Biochemist: The target is a chitin-binding type-2 domain-containing protein, with this sequence: MRSFNLFAVLSYSVLAVAFTCPKEDIMRTKCMGPKDCLYPNPDNCETFIHCEVNADGVSGRPTVKKCPADLLWNDEKKWCDWPRYSTCPPCSAE

The starting design is a 65-residue minibinder: GLRPPTPEEEKMMLKIVVSNAEMYKKYLSEEERNRLFEEVREMFKERGLELPEYILRKVEEILNQ

Backbone model:
């Protein structure tokens, strides 16, 4: 029971955040603009990936964020949008 | 010309704009907020929709507290 339970929990939680935040984007923008450090989640268009700048100022920590109900990620506009206008791939991993 | 949205479109436009304004609130300066408003208006304009001004005023209230 030592560390197995912790690894199992981390494994399932991390599945949604296998994304690696691009250092170039973080260094260039510092994630300070409204459209900076936001990326599509190809596995679920009802969500998107937000990278937060780490203390080193050059790497990021990805977090999956959920769009409001009935909206899908529009990566061209960098916000949650009508499904018809979403640029996320069809969320048919199903 | 642009057309006014239907009631259903207006409801969805409000949802889109308000929820994204709340997401951006902690990152935007006042000047950046003004640019965001113009970008939102242009985005719906590209879709042939006139953005009701009261929606922009609600967003402004959210962003300014």
């Amino acid at each position: 029971m030592r560390s197995f339970n912790l690894f199992a929990v981390l494994s399932y939680s991390v599945l949604a955040v296998a994304f690696t935040c691009p250092k170039e984007d973080i260094m260039r923008t510092k994630c300070m603009g409204p459209k900076d450090c936001l990326y599509p989640n190809p596995d679920n268009c009802e969500t998107f990936i937000h990278c937060e700048v780490n203390a080193d100022g050059v790497s990021g920590r990805p977090t999956v964020k959920k769009c409001p109900a009935d909206l899908l990620w529009n990566d061209e506009k960098k916000w949650c949008d009508w499904p018809r206008y979403s640029t996320c791939p069809p969320c048919s991993a199903e | 010309g642009l057309r006014p949205p239907t009631p259903e479109e207006e409801k969805m436009m409000l949802k889109i704009v308000v929820s994204n304004a709340e997401m951006y609130k902690k990152y935007l300066s006042e000047e950046e907020r003004n640019r965001l408003f113009e970008e939102v208006r242009e985005m719906f304009k590209e879709r042939g929709l006139e953005l009701p001004e009261y929606i922009l005023r609600k967003v402004e209230e959210i962003l300014n507290q």

Where do they meet?

Structural biologist: The target offers an aromatic surface built from Phe48, Trp73 and Trp79 on its strands and Trp82 on a loop, along with Pro34, Pro68 and Leu71. Its charged residues there include Lys35, Asp70, Lys77 and Asp81. The binder covers this site mainly with its first two helices. All the structures and outcomes we discuss are computed predictions, and none has been confirmed by experiment.

Biochemist: What does Asn20 to Met do, in the binder's first helix?

Structural biologist: It makes a far better predicted binder and is carried forward. Asn20 lies against the target's Trp79 and hydrogen-bonds to the backbone of Cys80. Methionine gives up that bond but stays on the tryptophan, and the binder's Met23 and Phe44 now reach the target's Trp73 and Trp82, respectively. A flexible, nonpolar side chain probably suits this aromatic surface better than an amide, which is costly to strip of water.

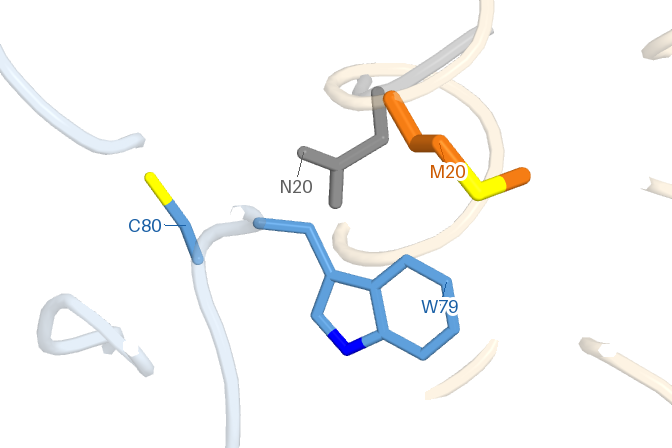
Asn20 to Met, with the old side chain gray, the new one orange, and the target's Trp79 and Cys80 blue. Throughout, dashed lines are the polar contacts of just the one model drawn; the text goes by what most predictions agree on, which may be fewer bonds.

Biochemist: And Glu32 to Asp, in the second helix?

Structural biologist: Predicted binding is essentially unchanged, so the replacement is not kept. Glu32 has no lasting contact with the target. Aspartate, shorter but equally charged, touches the target's Pro34 to no evident benefit.

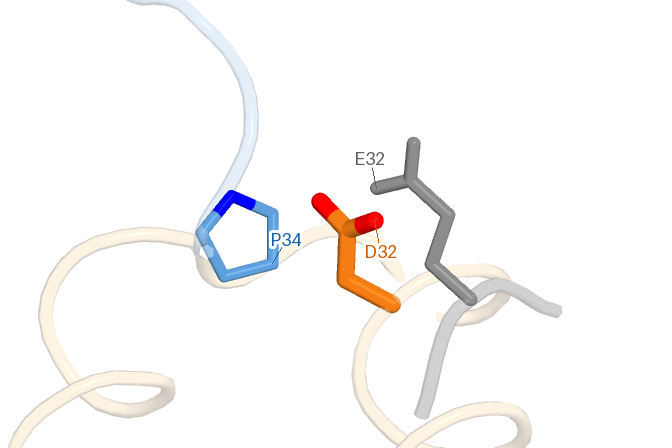
Glu32 to Asp, beside the target's Pro34.

Biochemist: What about Glu39 to Arg together with Arg47 to Lys, in that same helix?

Structural biologist: That variant is a far poorer predicted binder. In the best design so far, Glu39 forms a salt bridge with the target's Lys35, while Arg47 forms one with the target's Asp81 and rests against Trp82 and Tyr85. The variant cannot be placed reliably, so its contacts are unknown. Reversing a charge near a lysine could hurt, as could losing arginine's flat guanidinium group.

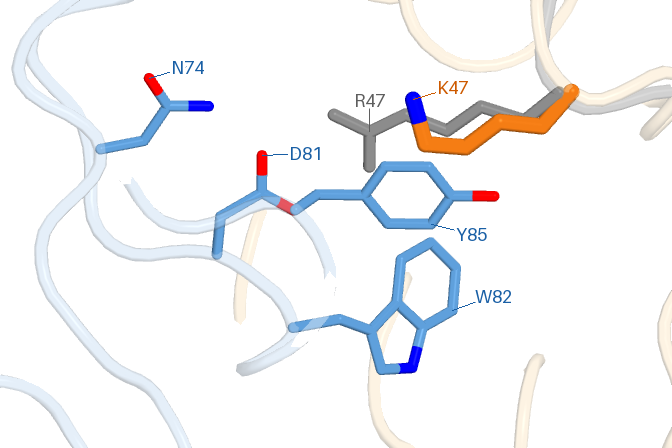
Arg47 to Lys, overlaid on the earlier design's pose, with the target's Asn74, Asp81, Trp82 and Tyr85.

Biochemist: How about Tyr24 to Met, in the first helix, with Arg47 to Leu?

Structural biologist: This too is a much poorer predicted binder, with no trustworthy placement. Tyr24 normally sits against the target's Pro34 and Lys35 and hydrogen-bonds to the backbone of Lys78. Methionine lacks both ring and hydroxyl, and leucine cannot form a salt bridge with the target's Asp81. Either loss might be responsible.

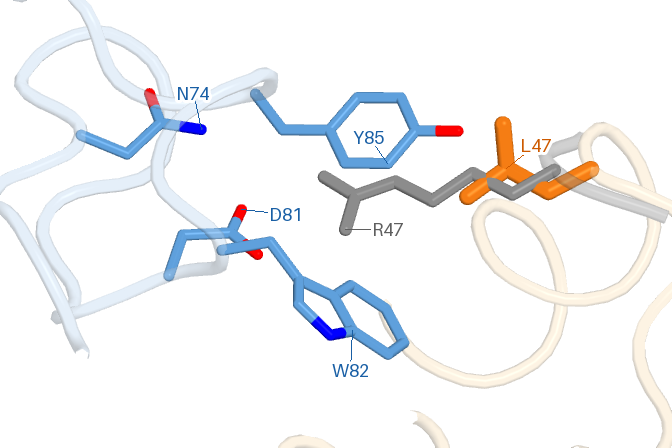
Arg47 to Leu, overlaid on the earlier design's pose, with the target's Asn74, Asp81, Trp82 and Tyr85.

Biochemist: What happens with Lys15 to Glu, in the first helix?

Structural biologist: It is neither a better nor a poorer predicted binder, and lysine stays. Lys15 makes a salt bridge with the target's Asp70 and a hydrogen bond to the backbone of Ala69, whereas glutamate simply leans on Ala69. Those polar links apparently add little, perhaps because water competes for them.

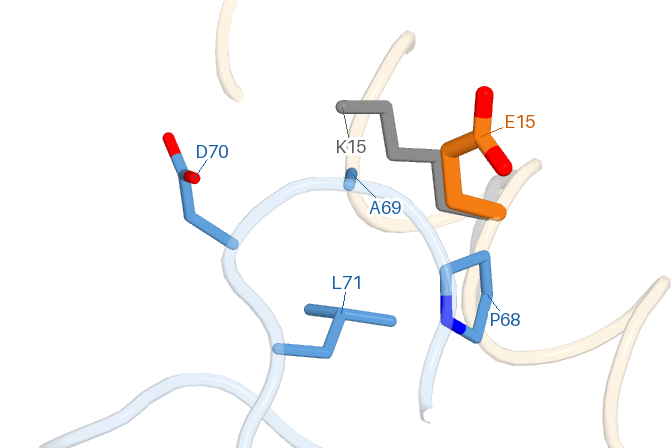
Lys15 to Glu, near the target's Pro68, Ala69, Asp70 and Leu71.

Biochemist: And next door, Ile16 to Ser?

Structural biologist: The result is a far poorer predicted binder. Ile16 nestles against the target's Leu71, Asp81 and Trp82. Serine touches Trp79 instead, and the binder's Met23 loses the target's Trp73 and Trp79. A small polar group probably leaves this largely hydrophobic patch unfilled.

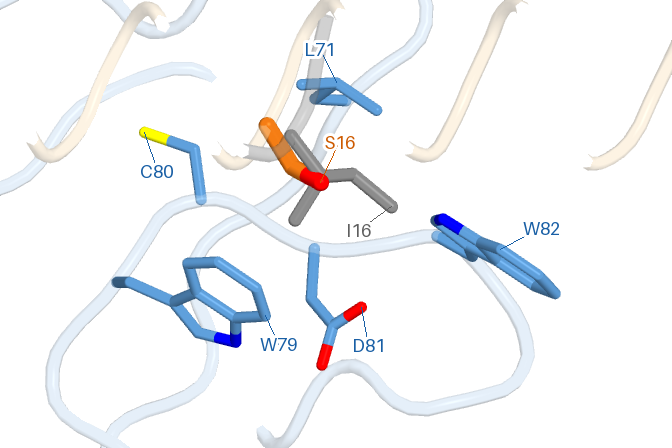
Ile16 to Ser, among the target's Leu71, Trp79, Cys80, Asp81 and Trp82.

Biochemist: Back at position 20, what does Met20 to Arg give?

Structural biologist: A poorer predicted binder. Arginine keeps the contact with the target's Trp79 and adds a hydrogen bond to the backbone of Lys78, but brings its positive charge close to Lys35. Repulsion may outweigh the new bond. As with asparagine, a hydrogen-bonding side chain here does less well than methionine.

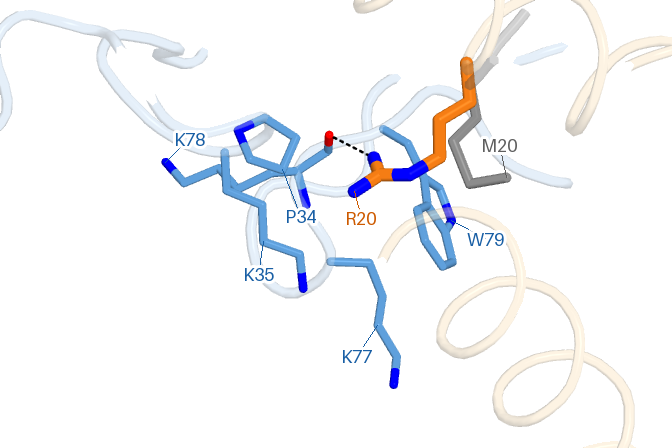
Met20 to Arg, with the target's Pro34, Lys35, Lys77, Lys78 and Trp79.

Biochemist: How does Val40 to Phe fare, in the second helix?

Structural biologist: It yields a poorer predicted binder. Val40 has no consistent target contact in the best design so far. Phenylalanine reaches the target's Trp79, while the binder's Met23 loses hold of that residue, so the larger ring may disturb existing packing.

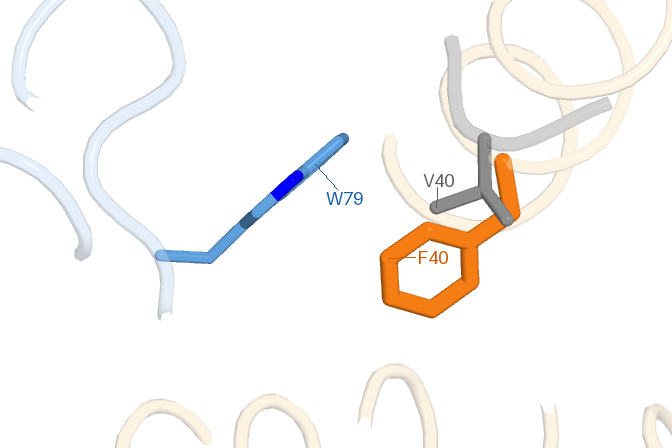
Val40 to Phe, beside the target's Trp79.

Biochemist: What about Tyr24 to Lys with Leu28 to Phe, in the loop after the first helix?

Structural biologist: Together they make a poorer predicted binder. Lys24 touches the target's Pro34 and Trp79, trading tyrosine's hydrogen bond to the Lys78 backbone for one to the Pro34 backbone. Leu28 rests on the target's Pro34, but phenylalanine finds no stable partner. The fit around that proline may suffer, though neither replacement can be blamed alone.

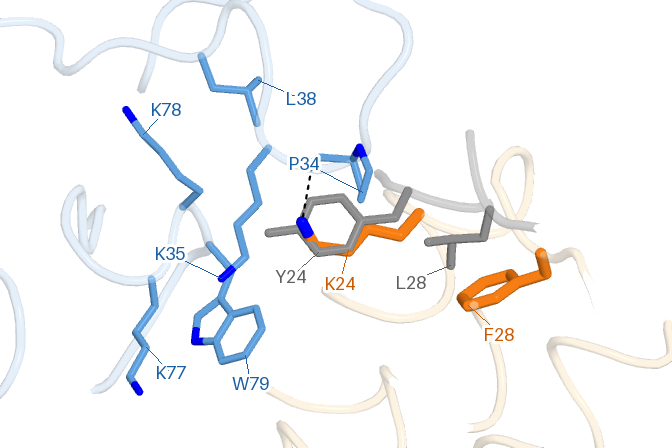
Tyr24 to Lys and Leu28 to Phe, with target residues including Pro34, Lys35, Lys78 and Trp79.

Biochemist: And Ser19 to His, in the first helix?

Structural biologist: Predicted binding stays about level, so serine remains. Ser19 touches the target's Pro68, and histidine adds Phe48, Trp79 and Cys80, with a hydrogen bond to the Cys80 backbone. Meanwhile the binder's Met13 and Phe44 come away from the target's Trp82, so gains and losses may cancel.

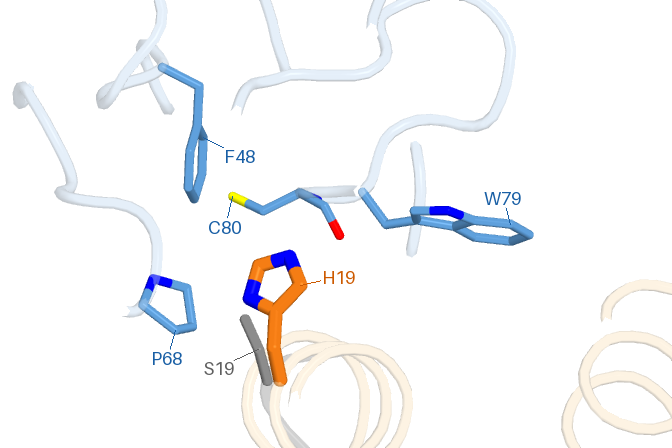
Ser19 to His, among the target's Phe48, Pro68, Trp79 and Cys80.

Biochemist: What does Arg47 to His do by itself?

Structural biologist: It leaves a far poorer predicted binder. Histidine still lies against the target's Trp82 and Tyr85, but the salt bridge to Asp81 becomes a hydrogen bond. The binder shifts, and its Met23 loses the target's Trp73 and Trp79. This suggests that arginine's reach and charged tip matter, consistent with both paired variants that replace it.

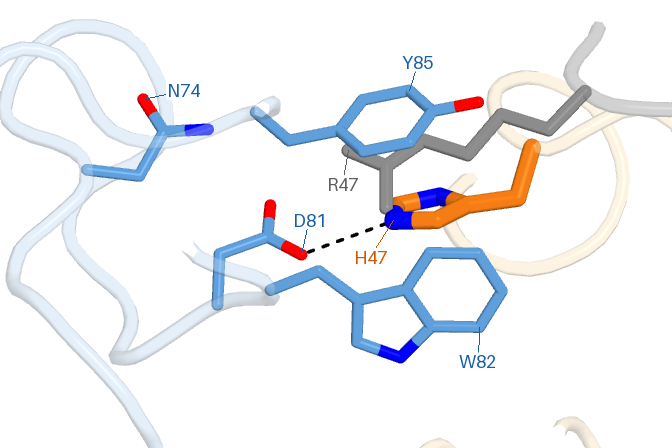
Arg47 to His, with the target's Asn74, Asp81, Trp82 and Tyr85.

Biochemist: How about Ile16 to Tyr plus Ser19 to Leu?

Structural biologist: That pair gives a poorer predicted binder. Tyr16 keeps the target's Leu71 but exchanges Asp81 and Trp82 for Pro68 and Cys80, hydrogen-bonding to the latter's backbone. Leu19 meets the target's Phe48 instead of Pro68. The binder moves, and its Met13 and Lys15 lose contacts, so the added bulk may not fit the original arrangement.

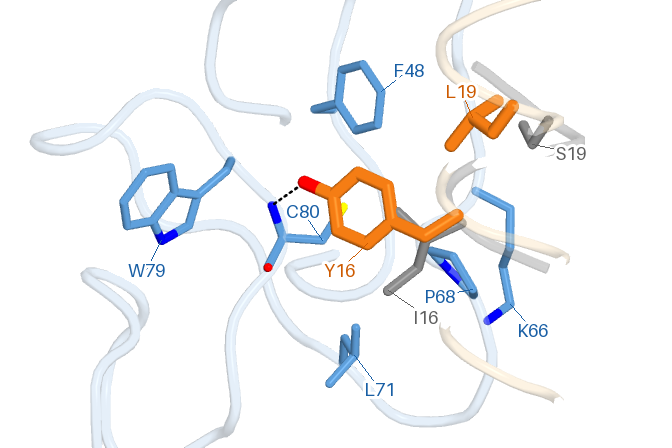
Ile16 to Tyr and Ser19 to Leu, with the old binder overlaid on the new pose, near the target's Phe48, Pro68, Leu71 and Cys80.

Biochemist: And Ile16 to Tyr with Glu39 to Tyr?

Structural biologist: This is a much poorer predicted binder, and its position on the target is too uncertain to read contacts from. It gives up both isoleucine's branched shape and the acid that pairs with the target's Lys35, but their shares cannot be separated.

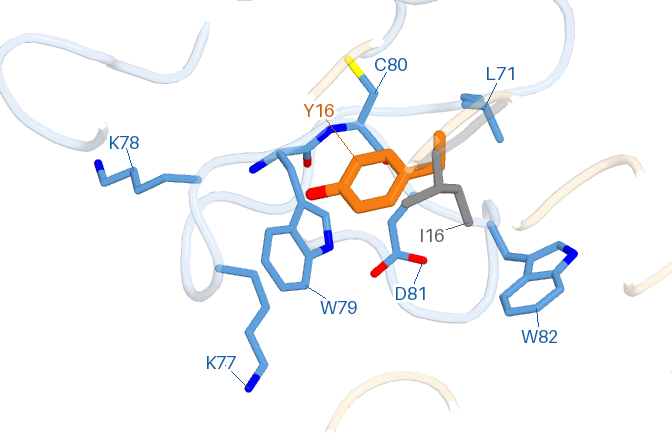
Ile16 to Tyr, overlaid on the earlier design's pose, with target residues including Leu71, Trp79, Asp81 and Trp82.

Biochemist: What comes of Glu32 to Asp with Asn34 to Glu, both in the second helix?

Structural biologist: A better predicted binder, and both replacements join Met20 in the best design so far. Neither position holds a target contact before or after, so the contacts do not explain the gain. Asp32 alone makes little difference, which points to Glu34 or the combination.

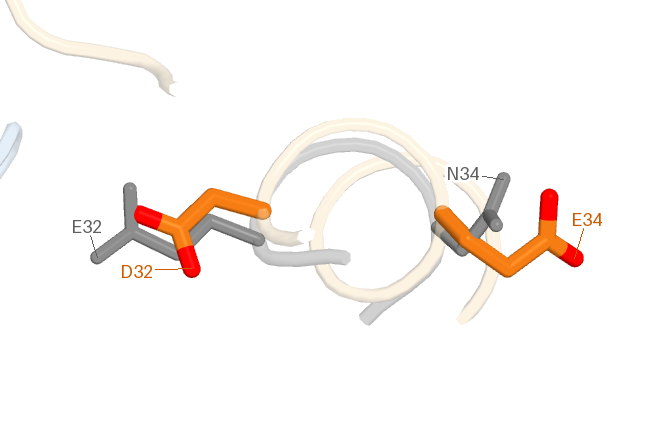
Glu32 to Asp and Asn34 to Glu, with no target residue near enough to draw.

Biochemist: What about Met12 to Tyr, in the first helix?

Structural biologist: The variant is a far poorer predicted binder. Tyrosine touches the same target residues as methionine: Asp70, Leu71 and Trp82. Although some contacts appear elsewhere, the binder's Ile16 loses the target's Trp82, and its Met23 loses Trp73 and Trp79. The rigid ring may unsettle packing along the helix where methionine can adapt.

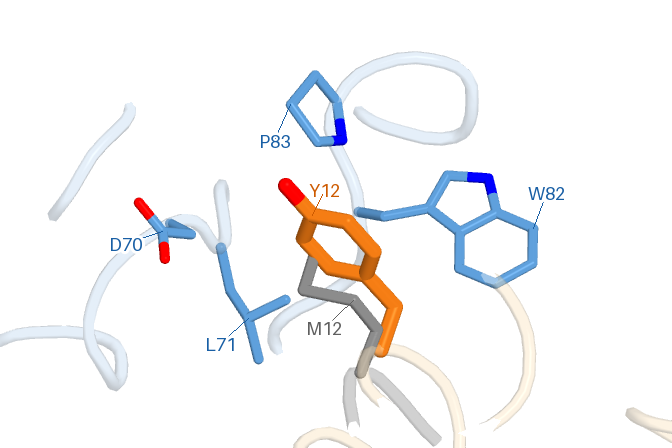
Met12 to Tyr, against the target's Asp70, Leu71, Trp82 and Pro83.

Biochemist: And Glu39 to Thr with Met43 to Asn, in the second helix?

Structural biologist: They produce a poorer predicted binder. Threonine only grazes the target's Lys35, without glutamate's salt bridge or its contact with Trp79. Asn43 stays on the target's Trp79, as methionine does, and adds a hydrogen bond to Lys77. The lost charge pair is a plausible cause, but so is extra polarity beside the tryptophan.

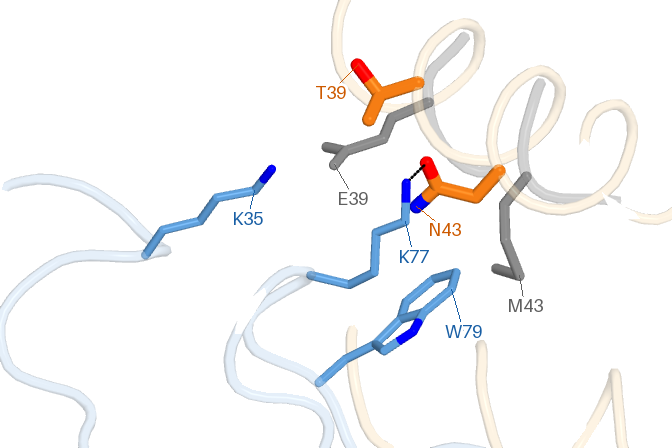
Glu39 to Thr and Met43 to Asn, with the target's Lys35, Lys77 and Trp79.

Biochemist: How does Met43 to Val fare?

Structural biologist: It gives a better predicted binder and is kept. Valine retains the target's Trp79 and also meets Lys77. The binder's Val40 now touches the target's Trp79, and its Glu9 gains Trp82 while its Arg47 loses that contact. A compact nonpolar side chain may let the second helix settle more snugly.

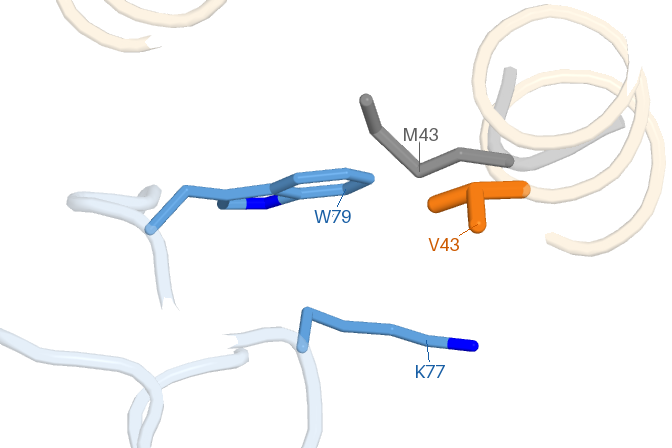
Met43 to Val, beside the target's Lys77 and Trp79.

Biochemist: Which design is best overall?

Structural biologist: The one combining Asn20 to Met, Glu32 to Asp, Asn34 to Glu and Met43 to Val. It is a far better predicted binder than the start, and its interface is modelled with confidence.

Its sequence is: GLRPPTPEEEKMMLKIVVSMAEMYKKYLSEEDRERLFEEVREVFKERGLELPEYILRKVEEILNQ

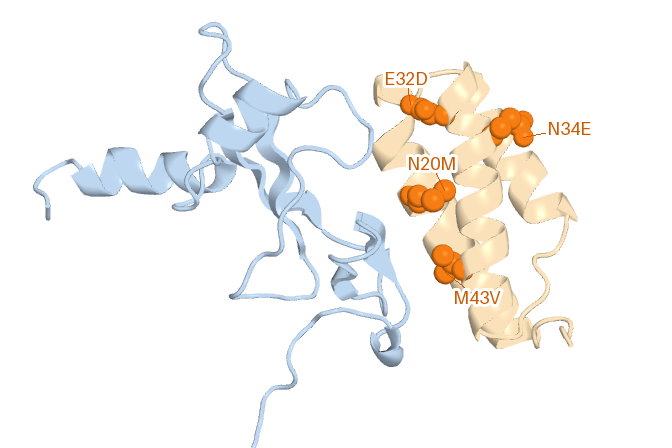
The final complex, with the target pale blue, the binder pale orange, and side chains that differ from the start as orange spheres.

Biochemist: So what does this target want from a binder?

Structural biologist: The predictions favor well-fitted nonpolar side chains over the target's Leu71, Trp79 and Trp82: flexible methionines at binder positions 12 and 20, branched isoleucine at 16, and compact valines at 40 and 43. They also favor arginine at 47, paired with the target's Asp81. Keeping Glu39 opposite the target's Lys35, and Tyr24 and Leu28 against its Pro34, looks sensible, though that evidence comes only from paired replacements. Binder positions 15 and 19 show some tolerance, and Asp32 with Glu34 helps without steady target contact.

The predictions argue against aromatic rings at binder positions 12 and 40, and probably 16, against a small polar residue at 16, and against positive charge at 20. Above all, they favor preserving the packing on the target's tryptophans over adding a hydrogen bond at its expense.